# Designing a minibinder for nucleoside diphosphate kinase

A leucine on a helix of nucleoside diphosphate kinase sits among mostly charged neighbors, many of them acidic. This patch is the target site for a 75-residue minibinder, which meets it with several strands and a loop. Every structure and binding outcome here is computed, not measured.

Target sequence: MTDSSKDLETIERTFVAFKPDAVQRGIVGEILQRLERAGLKIVAMKMVKASNDLLHEHYSEHKGKDFFENLIDFMGDGPVIAGVLEGVKAVSVVRKLVGATEPYEAAAGTIRGDYAHVSVEHSNKKDKAVKNLIHASGNLEEAEKEIGLWFSDDEIYTYNRADKAHLM

Starting binder: RRHYRIIIILREEIKPGVYLADVIVKDGERIRTIEAEIREKDLERGEVTINIDGEEIPFRLVRPGEVYRFKQIDQ

Folding the sequences together gives this model.
Amino acid sequence: MTDSSKDLETIERTFVAFKPDAVQRGIVGEILQRLERAGLKIVAMKMVKASNDLLHEHYSEHKGKDFFENLIDFMGDGPVIAGVLEGVKAVSVVRKLVGATEPYEAAAGTIRGDYAHVSVEHSNKKDKAVKNLIHASGNLEEAEKEIGLWFSDDEIYTYNRADKAHLM
Amino acid sequence: RRHYRIIIILREEIKPGVYLADVIVKDGERIRTIEAEIREKDLERGEVTINIDGEEIPFRLVRPGEVYRFKQIDQ
């Protein structure tokens, strides 16, 4: 019983959502494997049809922008898989693994760079949001808000990975 | 009566120990945001009371951090 409260202060959680394109393409497992192999712990996961209220709050910082309704339409097009990942720098690590917002610009080796090739320009010509597979929280405040929006406390679990001593 | 859950995001301190805050209220599938004044002492104690539709509803802290998550007491 050493510094468990101190460990909690340095460990963070981040939110991810596998978007309808990733779900419908059947590549959730491939993407999730990349997150787990980086040592991130899954502490919540569920498949949901996101409500309109949820999506409006999730994207509330983009309200008033010309692409806002396209984001809502895209995320509401089918079920998503929402998840919470835990790790020391989980927010930054997940964003690094996901890659740049536009898949064609995303580096080889990132999720978006390896699994998609579209651009915002192409998507705008079709009047749709860019199909970029996965949402990842932008910073810790956003992550904590999004976790609370998408999950209740009893859907988030505490456990240890068997390899914890080698990861952190 | 449904069980509310709330997320409190503190904004500016409007007087010593009192913050203006956004309170995201989850009521099943319905989600809305209201504004409230939150006392630092209530956050430290882990209990707040929020007026929702004219009713004073008590909440217990579930998770502190960059935002605060609470669940309704005794429903």
């Amino acid at each position: 019983m050493t510094d468990s409260s101190k460990d909690l202060e340095t460990i963070e959680r981040t939110f991810v959502a596998f978007k309808p394109d990733a779900v419908q393409r059947g590549i959730v497992g491939e993407i999730l494997q990349r997150l787990e192999r980086a040592g991130l712990k899954i502490v919540a996961m569920k498949m949901v049809k996101a409500s309109n209220d949820l999506l409006h709050e999730h994207y509330s910082e983009h309200k008033g922008k010309d692409f806002f309704e396209n984001l809502i339409d895209f995320m509401g097009d089918g079920p998503v898989i929402a998840g919470v990942l835990e790790g020391v720098k989980a927010v930054s690590v997940v964003r690094k693994l996901v890659g740049a917002t536009e898949p064609y610009e995303a580096a080889a080796g990132t999720i978006r760079g390896d699994y998609a090739h579209v651009s915002v320009e192409h998507s705008n010509k079709k009047d749709k949001a860019v199909k970029n597979l996965i949402h990842a929280s932008g910073n810790l405040e956003e992550a904590e808000k999004e976790i609370g929006l998408w999950f209740s406390d009893d859907e988030i679990y505490t456990y240890n990975r068997a390899d914890k001593a080698h990861l952190m | 009566r449904r069980h509310y859950r709330i997320i409190i995001i503190l904004r500016e301190e409007i007087k010593p120990g009192v913050y203006l805050a956004d309170v995201i209220v989850k009521d099943g599938e319905r989600i809305r945001t209201i504004e409230a004044e939150i006392r630092e002492k209530d956050l430290e104690r882990g209990e707040v009371t929020i007026n929702i539709d004219g009713e004073e509803i008590p909440f217990r802290l579930v998770r502190p951090g960059e935002v605060y998550r609470f669940k309704q007491i005794d429903q």

Each design makes one or more swaps in the reference, meaning the best binder so far, and is compared with it. The starting binder is the first reference.

1. With K26M, V67M and R69L, the complex is predicted to be about as stable as before. The binder's Lys26, on strand 2, hydrogen-bonds to the target backbone at Gly148, Leu149 and Phe151, whereas methionine only rests against the first two. In the binder's loop, Met67 keeps a backbone hydrogen bond to target Glu144, and on strand 6, Leu69 removes a positive charge near target Arg13. The binder's Arg5 picks up backbone bonds to Gly148 and Phe151, which may offset the lost lysine. The swaps are not kept.

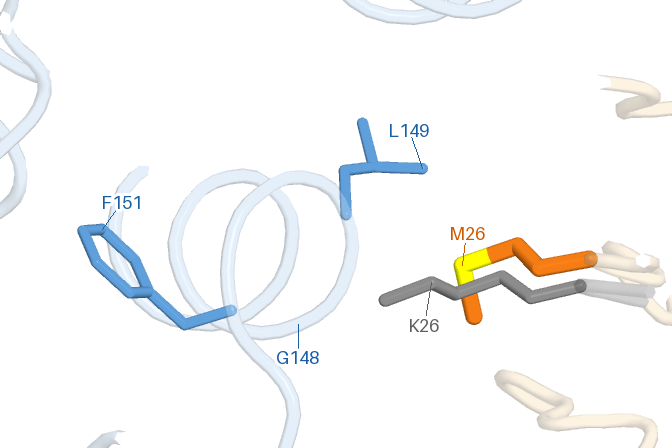
K26M beside target Gly148, Leu149 and Phe151, with the old side chain gray, the new one orange and target residues blue. Throughout, dashed lines are the polar contacts of just the one model drawn; only those that persist from model to model count as bonds in the text.

2. Computationally, the binder carrying I9L binds less well than the reference. Its Ile9, on strand 1, lies against target Lys145, and with leucine there is no reliable placement of the binder. The two side chains differ only in branching, so shape may matter here, but the contacts don't show how.

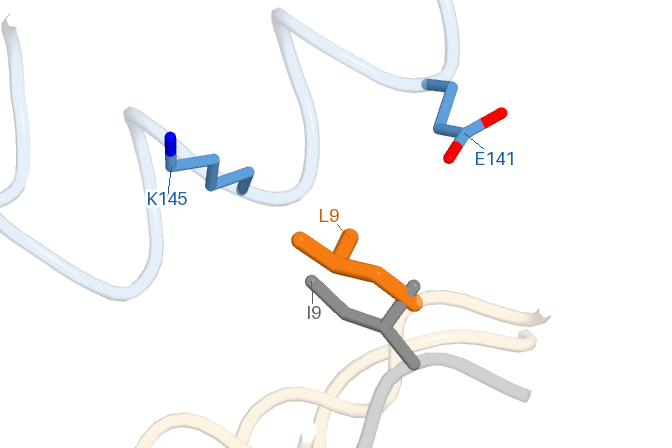
I9L with target Glu141 and Lys145.

3. V67L weakens predicted affinity. The binder's Val67 touches target Glu144 and Lys145 while its backbone bonds to Glu144. The leucine design settles into no clear pose. Size alone is a doubtful explanation, since methionine is tolerated here in design 1.

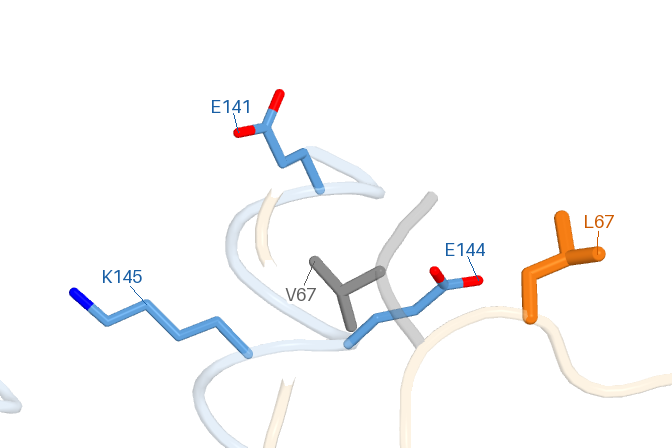
V67L laid onto the earlier design's pose, with target Glu141, Glu144 and Lys145.

4. For R5N, the computed verdict is inconsequential. The binder's Arg5, on strand 1, leans on target Ser152 and forms a salt bridge with Asp153, while the shorter asparagine just grazes Ser152. The bridge appears dispensable, though a new contact between binder Val67 and target Glu141 may compensate. The reference stands.

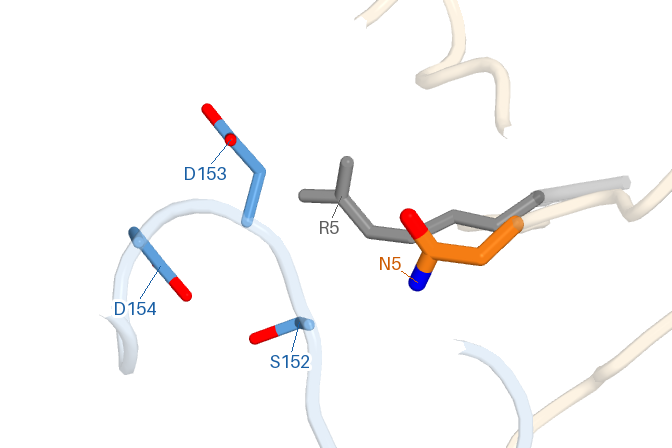
R5N with target Ser152, Asp153 and Asp154.

5. Given G65N, V67K and R69I, binding is expected to be greatly diminished. In the reference, Gly65 brushes target Glu144, Val67 sits against Glu144 and Lys145, and Arg69 lies near target Arg13. No trustworthy complex emerges after the swaps. Losing glycine could strain the loop, and the new lysine could repel target Lys145, but the effects can't be separated.

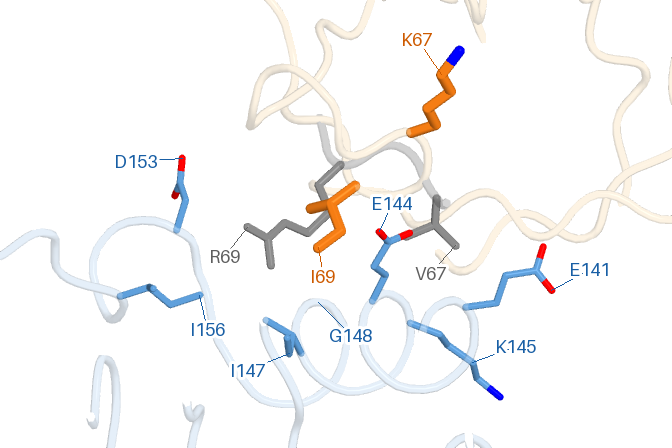
R69I and V67K with target residues including Glu144, Lys145 and Gly148.

6. If the binder acquires I24K, the modelled complex is far less stable. Its Ile24, on strand 2, nestles among target Glu57, Lys145 and Leu149, and the lysine design has no dependable pose. Although Glu57 offers an opposite charge, a spot beside a leucine and another lysine probably suits a nonpolar side chain better.

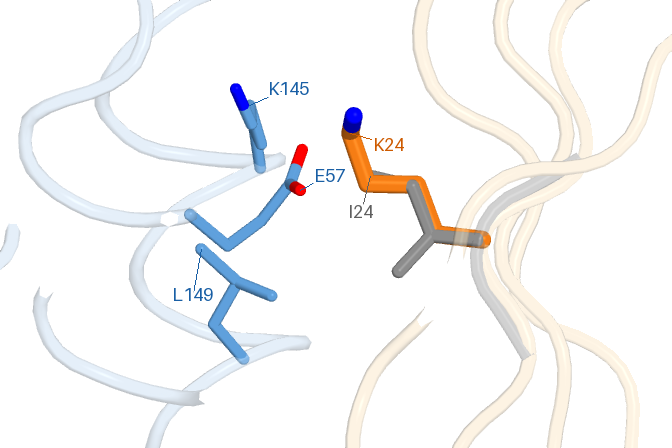
I24K laid onto the earlier design's pose, with target Glu57, Lys145 and Leu149.

7. In the predictions, the V62A binder compares unfavorably with the reference. Its loop residue Val62 presses against target Asp153, and with alanine the binder's position becomes uncertain. A lone methyl group is probably too short to keep that contact.

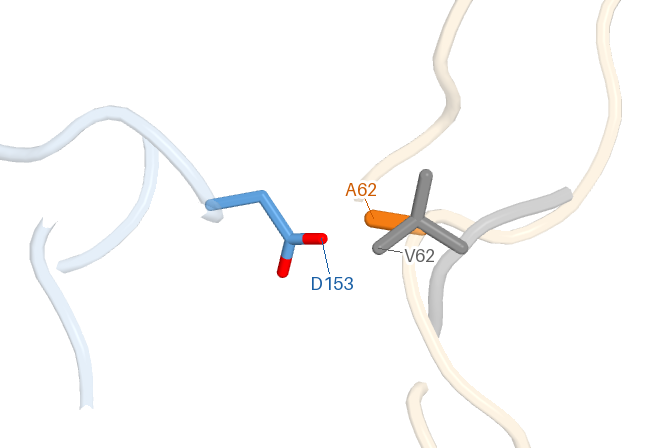
V62A with target Asp153.

8. K26E sharply weakens predicted affinity. The binder's Lys26 donates hydrogen bonds to the target backbone at Gly148, Leu149 and Phe151, where a helix ends, and glutamate yields no convincing complex. The carbonyl oxygens at a helix's end welcome positive charge. Neutral methionine is tolerated in design 1, with possible help from Arg5, so repulsion probably adds to the cost of the lost bonds.

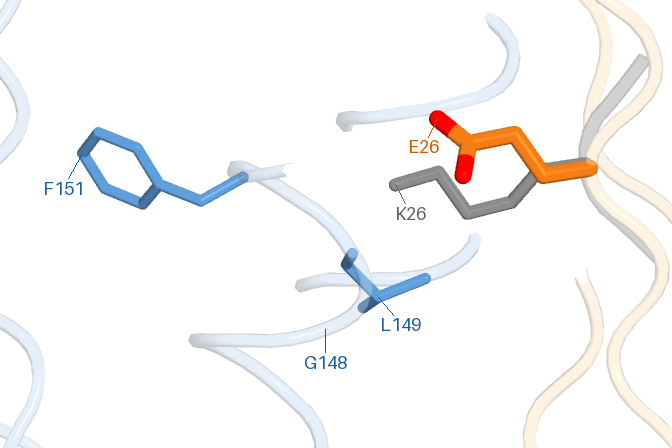
K26E laid onto the earlier design's pose, with target Gly148, Leu149 and Phe151.

9. The computed verdict on I7R, I24W and V67M is strongly detrimental. The binder's Ile7, on strand 1, covers target Gly148 and Leu149, Ile24 meets the same leucine, and Val67 holds target Glu144. The new design cannot be placed reliably. Charge at 7 or bulk at 24 could spoil the fit around Leu149, though neither is tested alone.

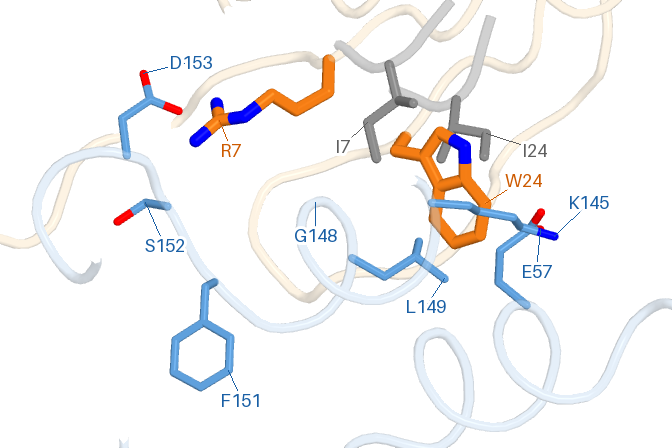
I7R and I24W laid onto the earlier design's pose, with target residues including Glu57, Gly148 and Leu149.

10. Given R69F, binding is expected to improve. The binder's Arg69 puts a positive charge near target Arg13, whereas phenylalanine lies against target Glu144 and Gly148. Glycine has no side chain, so it leaves room for a flat ring on the helix. Both the packing and the relief of repulsion plausibly help, though leucine brings no net gain within design 1. Binder Ile31 loses touch with target Leu149, but this design becomes the reference.

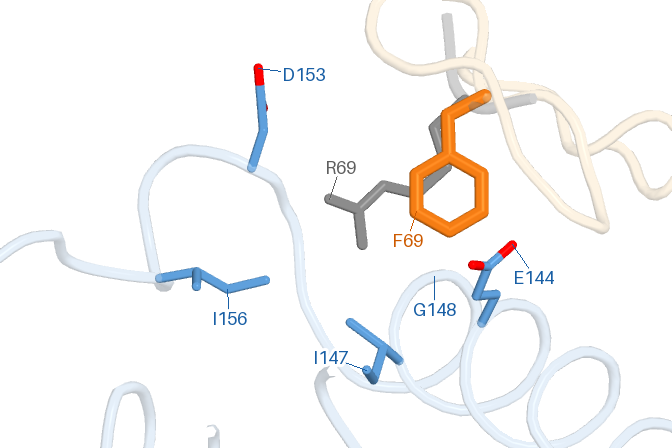
R69F with target Glu144, Ile147, Gly148, Asp153 and Ile156.

11. With K26S, I31H and R63H added, the complex is predicted to be much less stable. In the reference, Lys26 bonds to the target's helix end, Ile31 on strand 3 fits against target Asp53, Leu54 and Glu57, and Arg63 in the loop skims target Ile147. No clear pose survives. Serine may be too short and histidine too polar, but no single swap can be blamed.

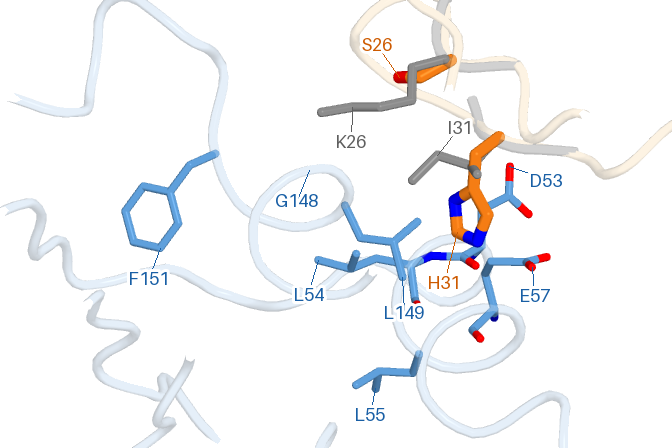
I31H and K26S laid onto the earlier design's pose, with target residues including Asp53, Leu54 and Leu149.

12. Computationally, the V67P binder fares worse than the reference. Proline has no backbone NH, and the binder loses Val67's hydrogen bond to target Glu144, leaving only glancing contact with Glu144 and Ile147. Binder Glu66 now sits near the like-charged Glu144, and Ile7, Ile24 and Ile31 lose some packing. These costs apparently outweigh new contacts from binder Lys26 to target Phe151 and from Phe69 to target Ser152.

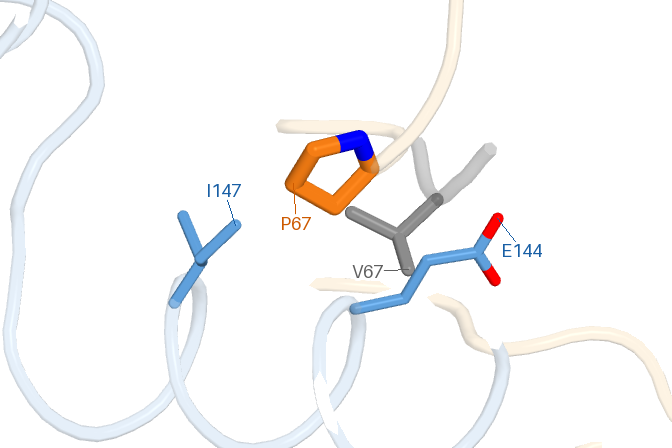
V67P with target Glu144 and Ile147, the old binder laid onto the new pose.

13. E29D, P64G and E66A leave predicted affinity about as it is. All three sit in binder loops. Position 29 stays at the fringe of target Ser51 and Asp53, and 64 makes no lasting contact. Ala66 keeps the backbone bond to target Glu144 and removes a negative charge near Glu141, but gives up packing against Leu140 and Glu144. A salt bridge from binder Lys71 to target Asp153 also goes. Gains and losses may cancel, and the swaps are not kept.

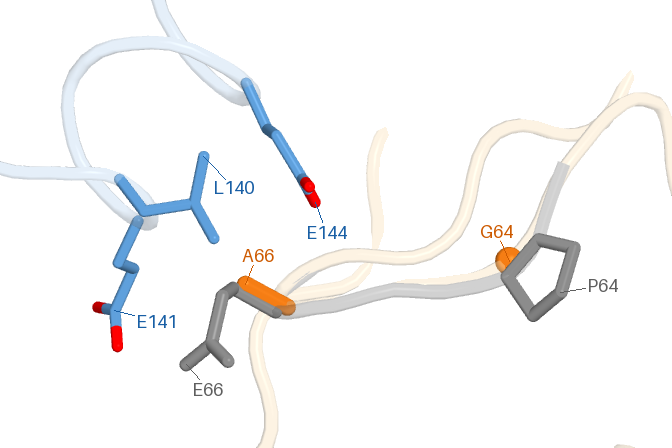
E66A and P64G with target Leu140, Glu141 and Glu144.

14. For I9L, E66K and V67P, the computed verdict is strongly beneficial. The binder's Leu9 reaches target Glu144 as well as Lys145. Its loop gives up the backbone bonds to Glu144, with Lys66 now resting on that residue and Pro67 on both Glu144 and Ile147. Binder Phe69 extends to target Ser152 and Asp153, while Ile7 and Ile24 shed some contacts. I9L and V67P each hurt alone, so lysine may enable this arrangement by removing the acid pairing seen in design 12. E66K is never tested alone, however, so the credit belongs to the combination, which becomes the reference.

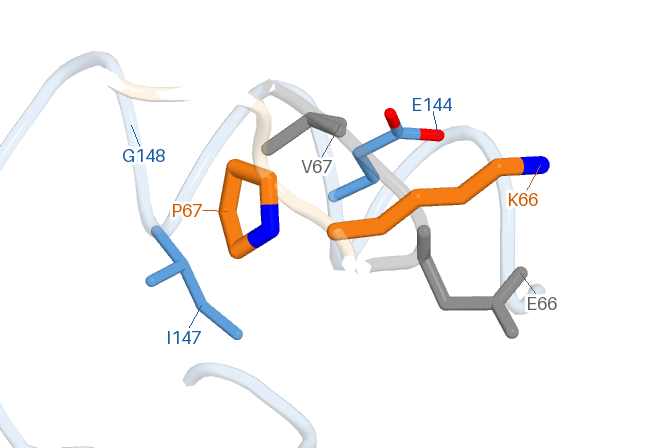
V67P and E66K with target Glu144, Ile147 and Gly148, the old binder laid onto the new pose.

15. Given E44K, binding is expected to be essentially unaltered. Position 44 is on the binder's helix, where neither side chain keeps contact with the target, so the charge reversal probably has nothing to act on. The swap is not kept.

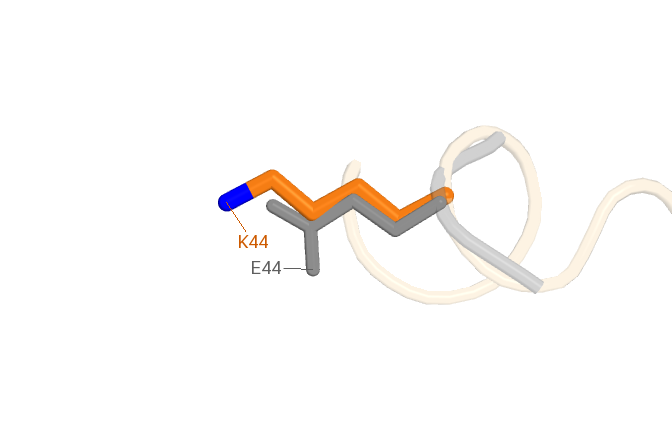
E44K, with no target residue close enough to draw.

The best binder overall is design 14, which carries I9L, E66K, V67P and R69F. Its interface is confidently modelled, and it is predicted to bind far better than the start.

Final binder: RRHYRIIILLREEIKPGVYLADVIVKDGERIRTIEAEIREKDLERGEVTINIDGEEIPFRLVRPGKPYFFKQIDQ

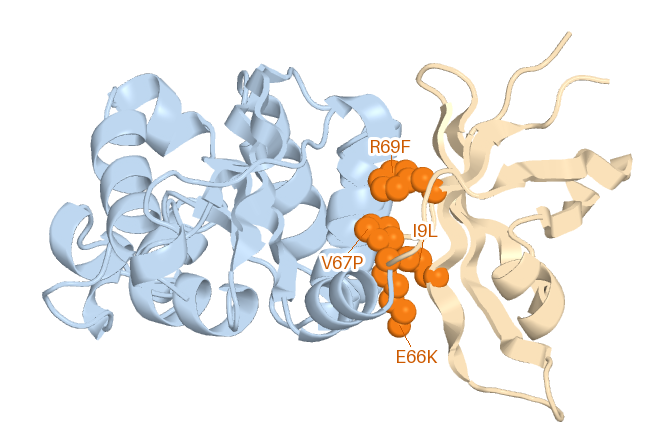
The whole final complex, with the target pale blue, the binder pale orange and side chains that differ from the start as orange spheres.

What does this target want? The predictions favor nonpolar side chains at binder positions 7, 24 and 31, around target Gly148, Leu149 and Leu54, and a lysine at 26 to bond with the end of the helix. They favor an aromatic ring at 69, spanning target Gly148, Phe151 and Ile156, and valine over alanine at 62. Near target Glu144, they favor Leu9, Lys66 and Pro67 as a set.

They disfavor a negative charge at 26, lysine at 24, leucine at 67, and either I9L or V67P made alone. Despite the site's many acids, added positive charge brings no general gain in predicted binding, and its value seems to depend on where it sits.